A binder at this site must accommodate basic side chains, exposed hydrophobic groups and a glycine-containing stretch that offers mostly backbone, all within one footprint. The target is an MmcQ/YjbR family DNA-binding protein from Hyphomicrobiales, possibly a single domain, and the binder is an antibody Fv.

Target sequence: MTPQDVRRIALALPEAIESQHLGRPEFRSGGKTFATLPDEQRVVLRLHHAQQERLVRIDPARFAPATGGFGQLGWTSLSLAGADEAALQEALKMAWRNVAPKSAIFRLRASV

Starting design: VH: QITLKESGPTLVKPTQTLTLTCTVSGFSLTSYSVHWIRQPPGKALEWLGVISDTGIKLYNAAFMSRLTITKDNSKNQVVLTMNNMDPVDTATYYCARSTLYSEIFDYWGQGTLVTVSS VL: DIQMTQSPSSLSASVGDRVTITCKASQDIYNMLAWYQQKPGKAPKLLIYDADKRVTGVPDRFSGSGYGTDFTFTISSLQPEDIATYFCQQYYSLPATFGQGTKLEIK

This is the structural model for those sequences.
Amino acid sequence: MTPQDVRRIALALPEAIESQHLGRPEFRSGGKTFATLPDEQRVVLRLHHAQQERLVRIDPARFAPATGGFGQLGWTSLSLAGADEAALQEALKMAWRNVAPKSAIFRLRASV
Amino acid sequence: QITLKESGPTLVKPTQTLTLTCTVSGFSLTSYSVHWIRQPPGKALEWLGVISDTGIKLYNAAFMSRLTITKDNSKNQVVLTMNNMDPVDTATYYCARSTLYSEIFDYWGQGTLVTVSS
Amino acid sequence: DIQMTQSPSSLSASVGDRVTITCKASQDIYNMLAWYQQKPGKAPKLLIYDADKRVTGVPDRFSGSGYGTDFTFTISSLQPEDIATYFCQQYYSLPATFGQGTKLEIK
């Protein structure tokens, strides 16, 4: 998968918008960032600690805590080279649900 | 315009508790993390701790026994409390904003000098 | 904790000179290094992040390079307004740690 695939999938989520911080694309919903593209190799996802712990335990080849203190706060790196479409969709949706307004979450459920 | 400003006492006696307030503008404390960083005179900057956008706190192990960081999102305020001050704690204290995924400090307050002496 | 060793501690140069400052990490920090400029009595200003990426609006005479443990900050042609202390910071792991700084003066 590529950063362009991340952009396509993230922006298909209800009320998701793209912005930038220090030249890095960010994906936001409800005024909060749920994913970032720090480089061409990975997407960093805003997950709860329990979500991170499970993914890293089950799939350490593709998922790792983000570096620094943000990894301790639940931010989680997903390798784009190791990811397929389904894995990227599920990971981005999981992160989006952590920040999205309730009305946007309801619309997604109704459309699927 | 994004701003941070530190306020509080400039002189503290040994053993007293320091309380500093960081007042922010131009961004929401529910969307960004705020850190406390100090610079002793003539020495390197020292990272003290962070309060995340969701209110989770991480402290430098060297200070965690006497350090507390809190915030009030509605008042745009982050508060540093540091117990049992010592003359070696004399420093300029800064609050700074970080990115949500890296400890890169893109905006800093002007800093406030805190002198700890008898 | 990751120690950041910066050299030189002070530097005197003429306007138009190329200035080089180095920073060494006590362990691999990959590219997770920032450079700051701090003028007397003012807050630090972020210049470079991810070792070599310039913040928007920072003049292109400022550059960074390096990966792993050895990093370099360069001012290609020193200007009078560049008088400041410069320091590096790693963000690979907590606590965030800083170089002790390089005080840059004009001859």

All structures and binding effects are computed, and none has been tested experimentally. Numbering is sequential along each chain; binder residues carry VH or VL, and unprefixed residues belong to the target. Each candidate is built from and compared with the reference, the best design so far.

## Candidate 1

VH Ser52→Met replaces a small CDR-H2 residue lying against Leu73. The mutation is predicted to impair binding. No reliable pose emerges, so crowding by the longer side chain is only a possibility.

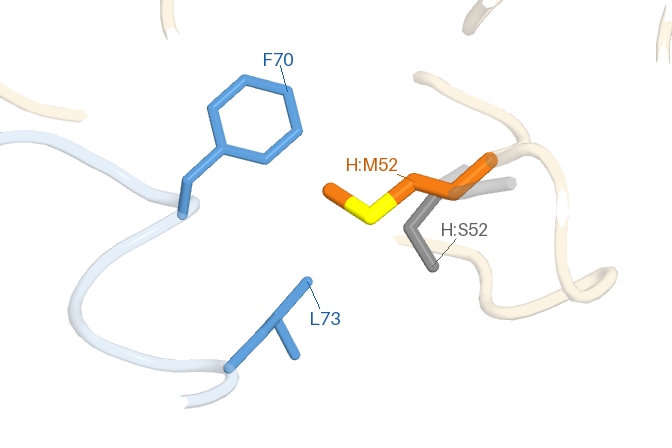
VH Ser52→Met is shown with Phe70 and Leu73, with the old side chain gray, the new one orange and target residues blue. Throughout, dashed lines are the polar contacts of just the one model drawn; only those that persist from model to model count as bonds in the text.

## Candidate 2

VL Tyr91→Leu removes a CDR-L3 ring that only grazes Thr67 and Gly68. This candidate is expected to be a weaker binder. Its modeled placement is too uncertain for contacts to explain why.

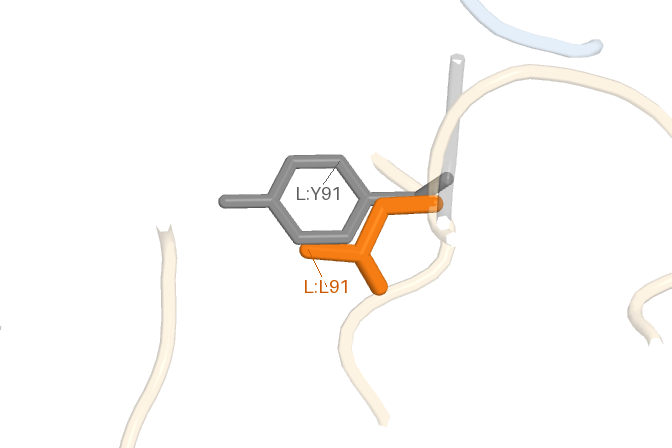
VL Tyr91→Leu is shown with no target residue near enough to draw.

## Candidate 3

VH Leu100→Pro alters a CDR-H3 residue that contacts Thr33 and Trp75 and hydrogen-bonds through its backbone to Trp75. It is predicted to improve binding greatly, and the candidate becomes the reference.

Proline keeps both Trp75 interactions. Neighboring VH Tyr101 trades packing against Arg24 for Thr33 and gains a hydrogen bond to Glu26, while the VH Thr30 backbone bonds to Lys32. Because proline restricts backbone rotation, it may hold the loop in a shape that suits the target's strands.

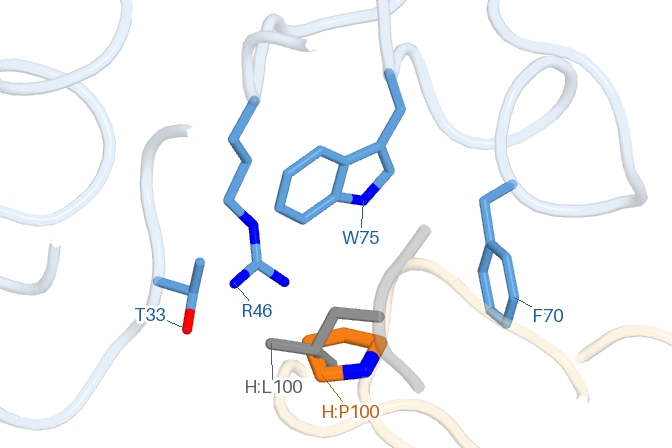
VH Leu100→Pro is shown with Thr33, Arg46, Phe70 and Trp75.

## Candidate 4

VL Leu94→Ser shrinks a CDR-L3 side chain resting on Gly69. The mutation is expected to enhance affinity and is carried forward. Serine only brushes Gly68, Gly69 and Gln72, while VH Leu58 favors Gln72 over Leu73. A small polar group may sit more comfortably beside this exposed backbone.

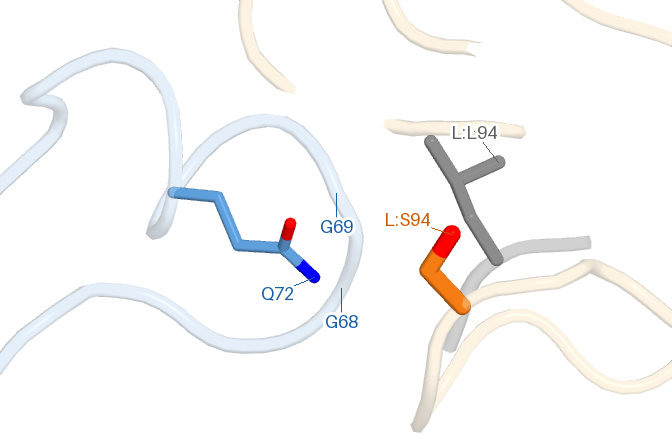
VL Leu94→Ser appears beside Gly68, Gly69 and Gln72.

## Candidate 5

VH Asp106→Arg reverses the charge of a CDR-H3 residue hydrogen-bonded to His21. A weaker binder is expected. Arginine lies against Leu22 instead, and although the loop gains some packing, the hydrogen bonds from VH Thr30 to Lys32, VH Pro100 to Trp75 and VH Tyr101 to Glu26 disappear. The aspartate probably helps position the whole loop.

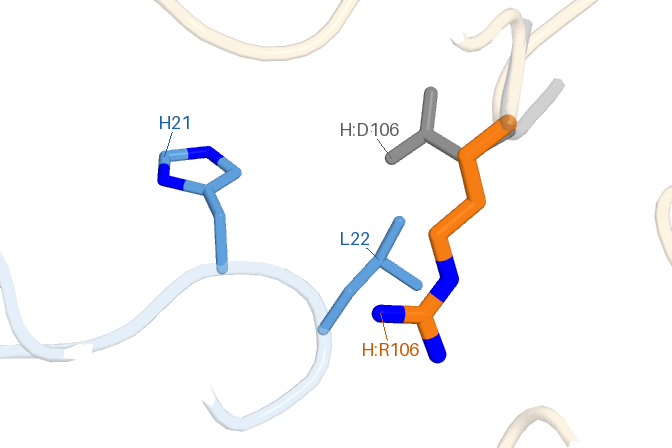
VH Asp106→Arg is shown with His21 and Leu22.

## Candidate 6

VH Glu103→Trp replaces a CDR-H3 acid that hydrogen-bonds to the Gly69 backbone and contacts Phe70. The change is predicted to impair binding. Tryptophan covers Gly69 without bonding to it, and VH Leu58 loses its contact there. A carboxylate can accept a bond from a backbone amide, a role the indole is unlikely to fill.

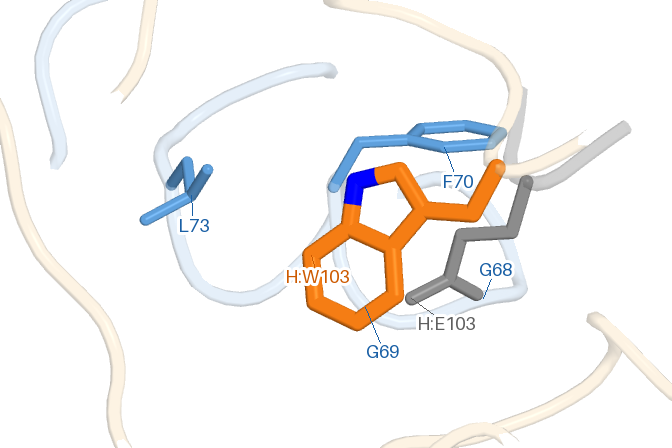
VH Glu103→Trp appears with Gly68, Gly69, Phe70 and Leu73.

## Candidate 7

VH Glu103→Lys puts a positive charge at the same contact with Gly69 and Phe70. It is expected to reduce affinity sharply. Lysine still touches Phe70 but bonds to the Gly68 backbone, while VH Leu58 loses Gly69 and VL Met32 loses Thr67. A hydrogen-bond donor apparently cannot stand in for the acceptor here.

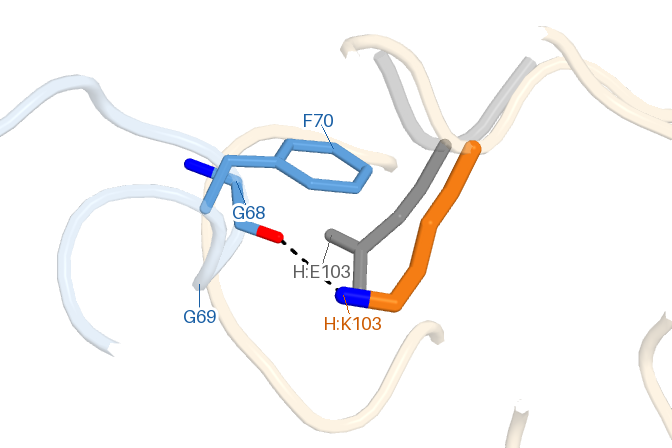
VH Glu103→Lys appears with Gly68, Gly69 and Phe70.

## Candidate 8

VH Thr54→Trp enlarges a CDR-H2 residue at the fringe of Lys32 and Arg46. The result is expected to be a weaker binder. Tryptophan reaches Arg46, His48 and Asn98, while VL Met32 loses Thr67. The contacts give no clear explanation, though covering polar groups without pairing them can be costly.

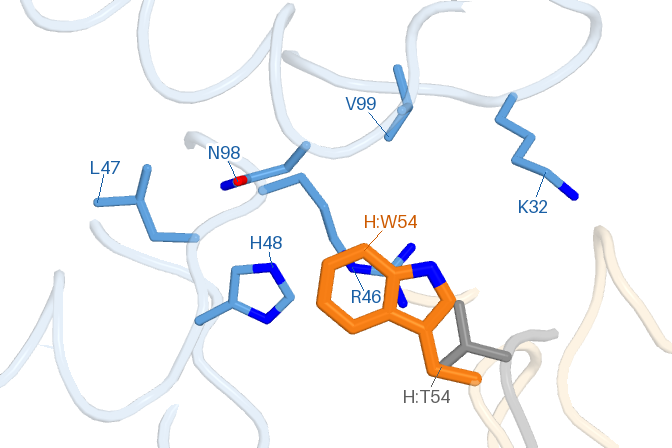
VH Thr54→Trp is shown with neighbors including Lys32, Arg46, His48 and Asn98.

## Candidate 9

VH Pro100→Leu restores the starting residue where proline contacts and bonds to Trp75. This is predicted to impair binding severely. Leucine retains both interactions, but VH Tyr101 leaves Thr33, consistent with proline acting through loop shape.

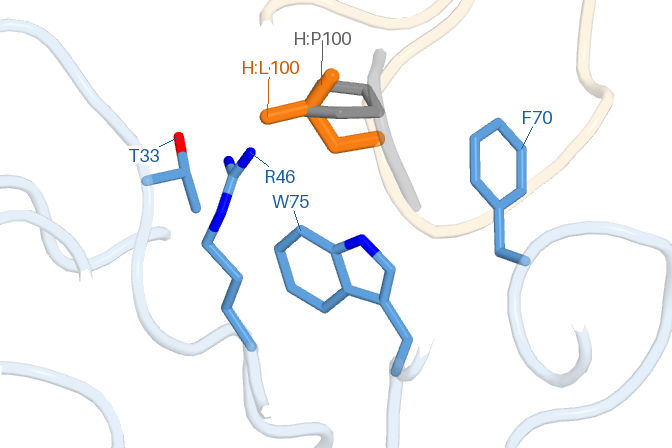
VH Pro100→Leu is shown with Thr33, Arg46, Phe70 and Trp75.

## Candidate 10

VH Ser102→Glu/VL Ser94→Leu changes a CDR-H3 serine hydrogen-bonded to Arg24 and a CDR-L3 serine skirting Gly68, Gly69 and Gln72. Together they are expected to reduce affinity. The glutamate forms a salt bridge with Arg24 and the leucine returns to Gly69, but VH Asp106 loses its His21 bond. Undoing candidate 4 could account for the decline, leaving the glutamate's own effect unresolved.

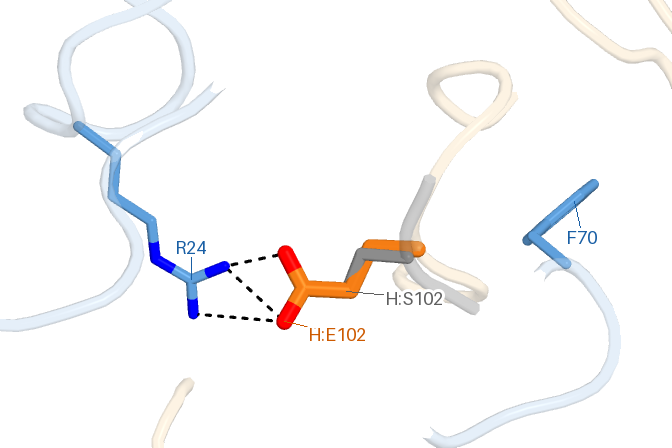
VH Ser102→Glu appears beside Arg24 and Phe70.

## Candidate 11

VH Asp106→Gly deletes the side chain that bonds to His21. A much weaker binder is expected. Glycine makes no lasting target contact, VH Tyr101 shifts from Glu26 and Thr33 toward Arg24, and VH Thr30 loses Lys32. As with arginine, the effects spread, suggesting a lost loop anchor, perhaps compounded by glycine's flexibility.

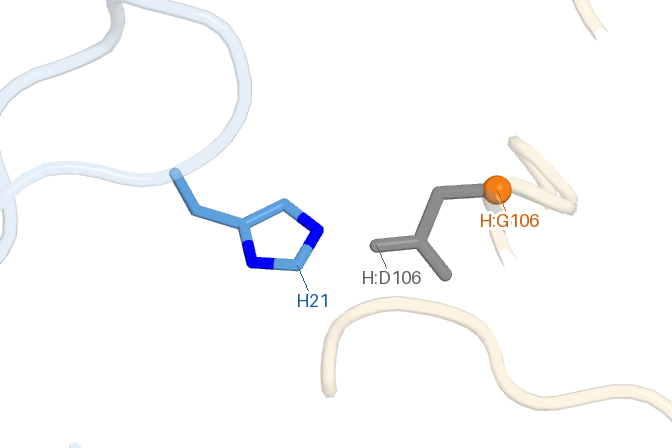
VH Asp106→Gly is shown with His21.

## Candidate 12

VH Thr54→Asp/VH Lys57→Thr alters two CDR-H2 residues with marginal contacts, the first to Lys32 and Arg46 and the second to Leu73. The pair is predicted to improve binding and enters the reference.

VH Asp54 forms a salt bridge with Arg46, VH Asp53 gains one with Lys32, and VH Val50 meets Phe70. VH Thr57 remains peripheral. Both mutations make the loop more negative beside a basic patch, a plausible benefit that cannot be assigned to either alone.

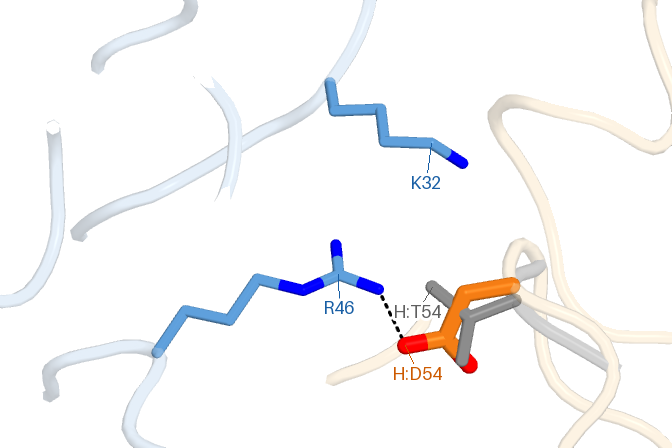
VH Thr54→Asp appears with Lys32 and Arg46.

## Candidate 13

VH Ser102→Ala removes the hydroxyl from a residue that, in this reference, only grazes Arg24 and Phe70. Predicted binding is essentially unchanged, and the reference keeps serine. Alanine makes similarly faint contact, suggesting that the hydroxyl contributes little.

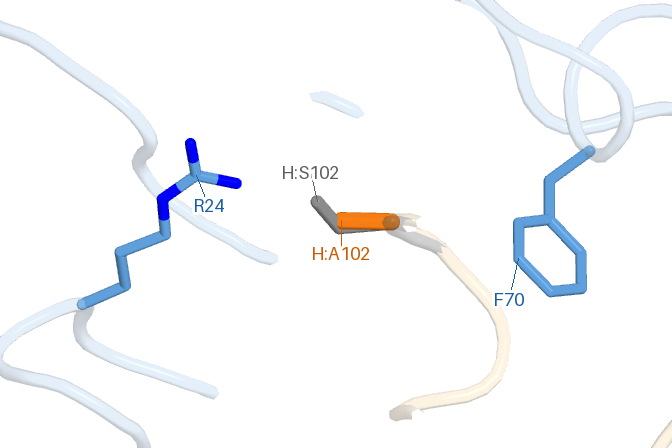
VH Ser102→Ala appears beside Arg24 and Phe70.

## Candidate 14

VH Glu103→Trp/VL Met32→Glu replaces the acid that bonds to Gly69 and contacts Gly68 and Phe70, along with a CDR-L1 methionine lying on Thr67. The combination is expected to reduce affinity. VL Glu32 hydrogen-bonds to Thr67, but the Gly69 bond is gone, and VH Ser33, VH His35 and VH Val50 all lose Phe70. This agrees with candidate 6, although the VL mutation is not tested alone.

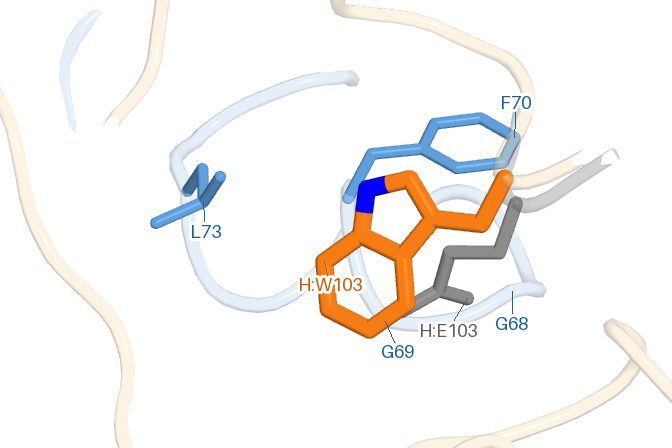
VH Glu103→Trp is shown with Gly68, Gly69, Phe70 and Leu73.

## Candidate 15

VH Pro100→Ile/VH Glu103→Trp changes the residues bonded to Trp75 and Gly69, respectively. This candidate is expected to be a far weaker binder. Both replacements touch those partners without hydrogen-bonding, and VH Ser33, VH His35 and VH Val50 again lose Phe70. Losing proline's constraint probably adds to the cost of tryptophan.

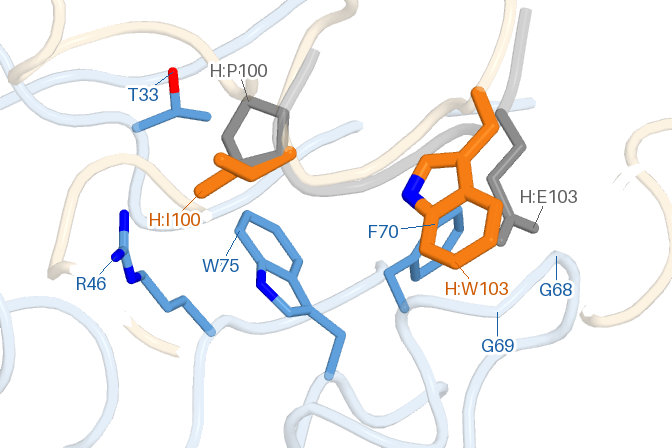
VH Pro100→Ile/VH Glu103→Trp appears with Thr33, Arg46, Gly68, Gly69, Phe70 and Trp75.

## Candidate 16

VH Asp54→Thr/VH Pro100→Ile replaces an acid paired with Arg46 and the proline against Trp75. These mutations are predicted to impair binding greatly. Isoleucine keeps both Trp75 interactions, but threonine forms no salt bridge, VH Ser31 loses its bond to Gly31, and VH Val50 leaves Phe70. Lost charge pairing and a looser CDR-H3 may both contribute.

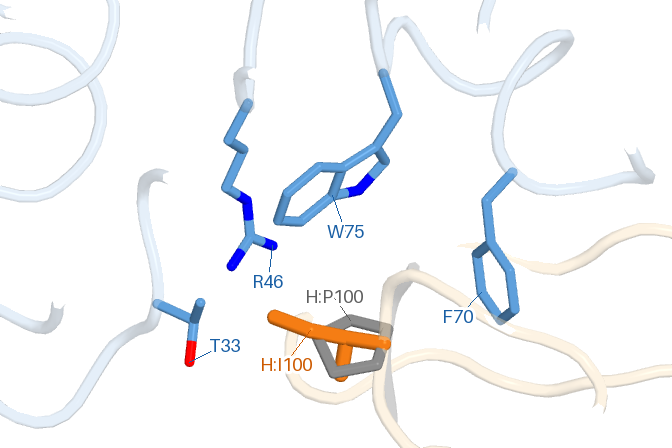
VH Pro100→Ile is shown with Thr33, Arg46, Phe70 and Trp75.

## Final design

Candidate 12 is the best overall, carrying VH Thr54→Asp/VH Lys57→Thr/VH Leu100→Pro/VL Leu94→Ser. It is expected to be a much stronger binder than the starting design, and its interface is modeled with confidence.

Final sequence: VH: QITLKESGPTLVKPTQTLTLTCTVSGFSLTSYSVHWIRQPPGKALEWLGVISDDGITLYNAAFMSRLTITKDNSKNQVVLTMNNMDPVDTATYYCARSTPYSEIFDYWGQGTLVTVSS VL: DIQMTQSPSSLSASVGDRVTITCKASQDIYNMLAWYQQKPGKAPKLLIYDADKRVTGVPDRFSGSGYGTDFTFTISSLQPEDIATYFCQQYYSSPATFGQGTKLEIK

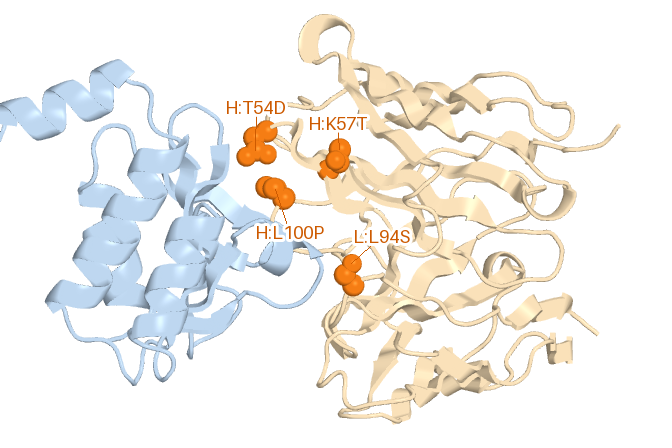
The final complex shows the target in pale blue and the binder in pale orange, with side chains that differ from the start as orange spheres.

## What the predictions favor

CDR-H3 carries the center of the interface. The predictions favor proline at VH 100 against Trp75, glutamate at VH 103 to accept a backbone hydrogen bond from Gly69, and aspartate at VH 106 for His21. In this arrangement VH Tyr101 reaches Glu26, Thr33, Thr36 and Trp75, while VH 102 tolerates serine or alanine.

Around that center, they favor an acidic CDR-H2 facing Lys32 and Arg46, with VH Asp54 and VH Thr57 supported as a pair, along with serine at VH 52 and VL 94 and tyrosine at VL 91. Other modeled contacts are not probed by mutation: VH Ile104, VL Leu46 and VL Tyr49 surround Leu22, VH Ser33, VH His35 and VH Val50 meet Phe70, and VL Asp50 pairs with Arg24.

The predictions disfavor replacing the VH 100 proline with a branched hydrophobic residue, removing or reversing the charge at VH 103 or VH 106, and adding hydrophobic bulk at VH 52, VH 54 or VL 94. On this surface, loop shape and matched polar partners appear to matter more than extra packing.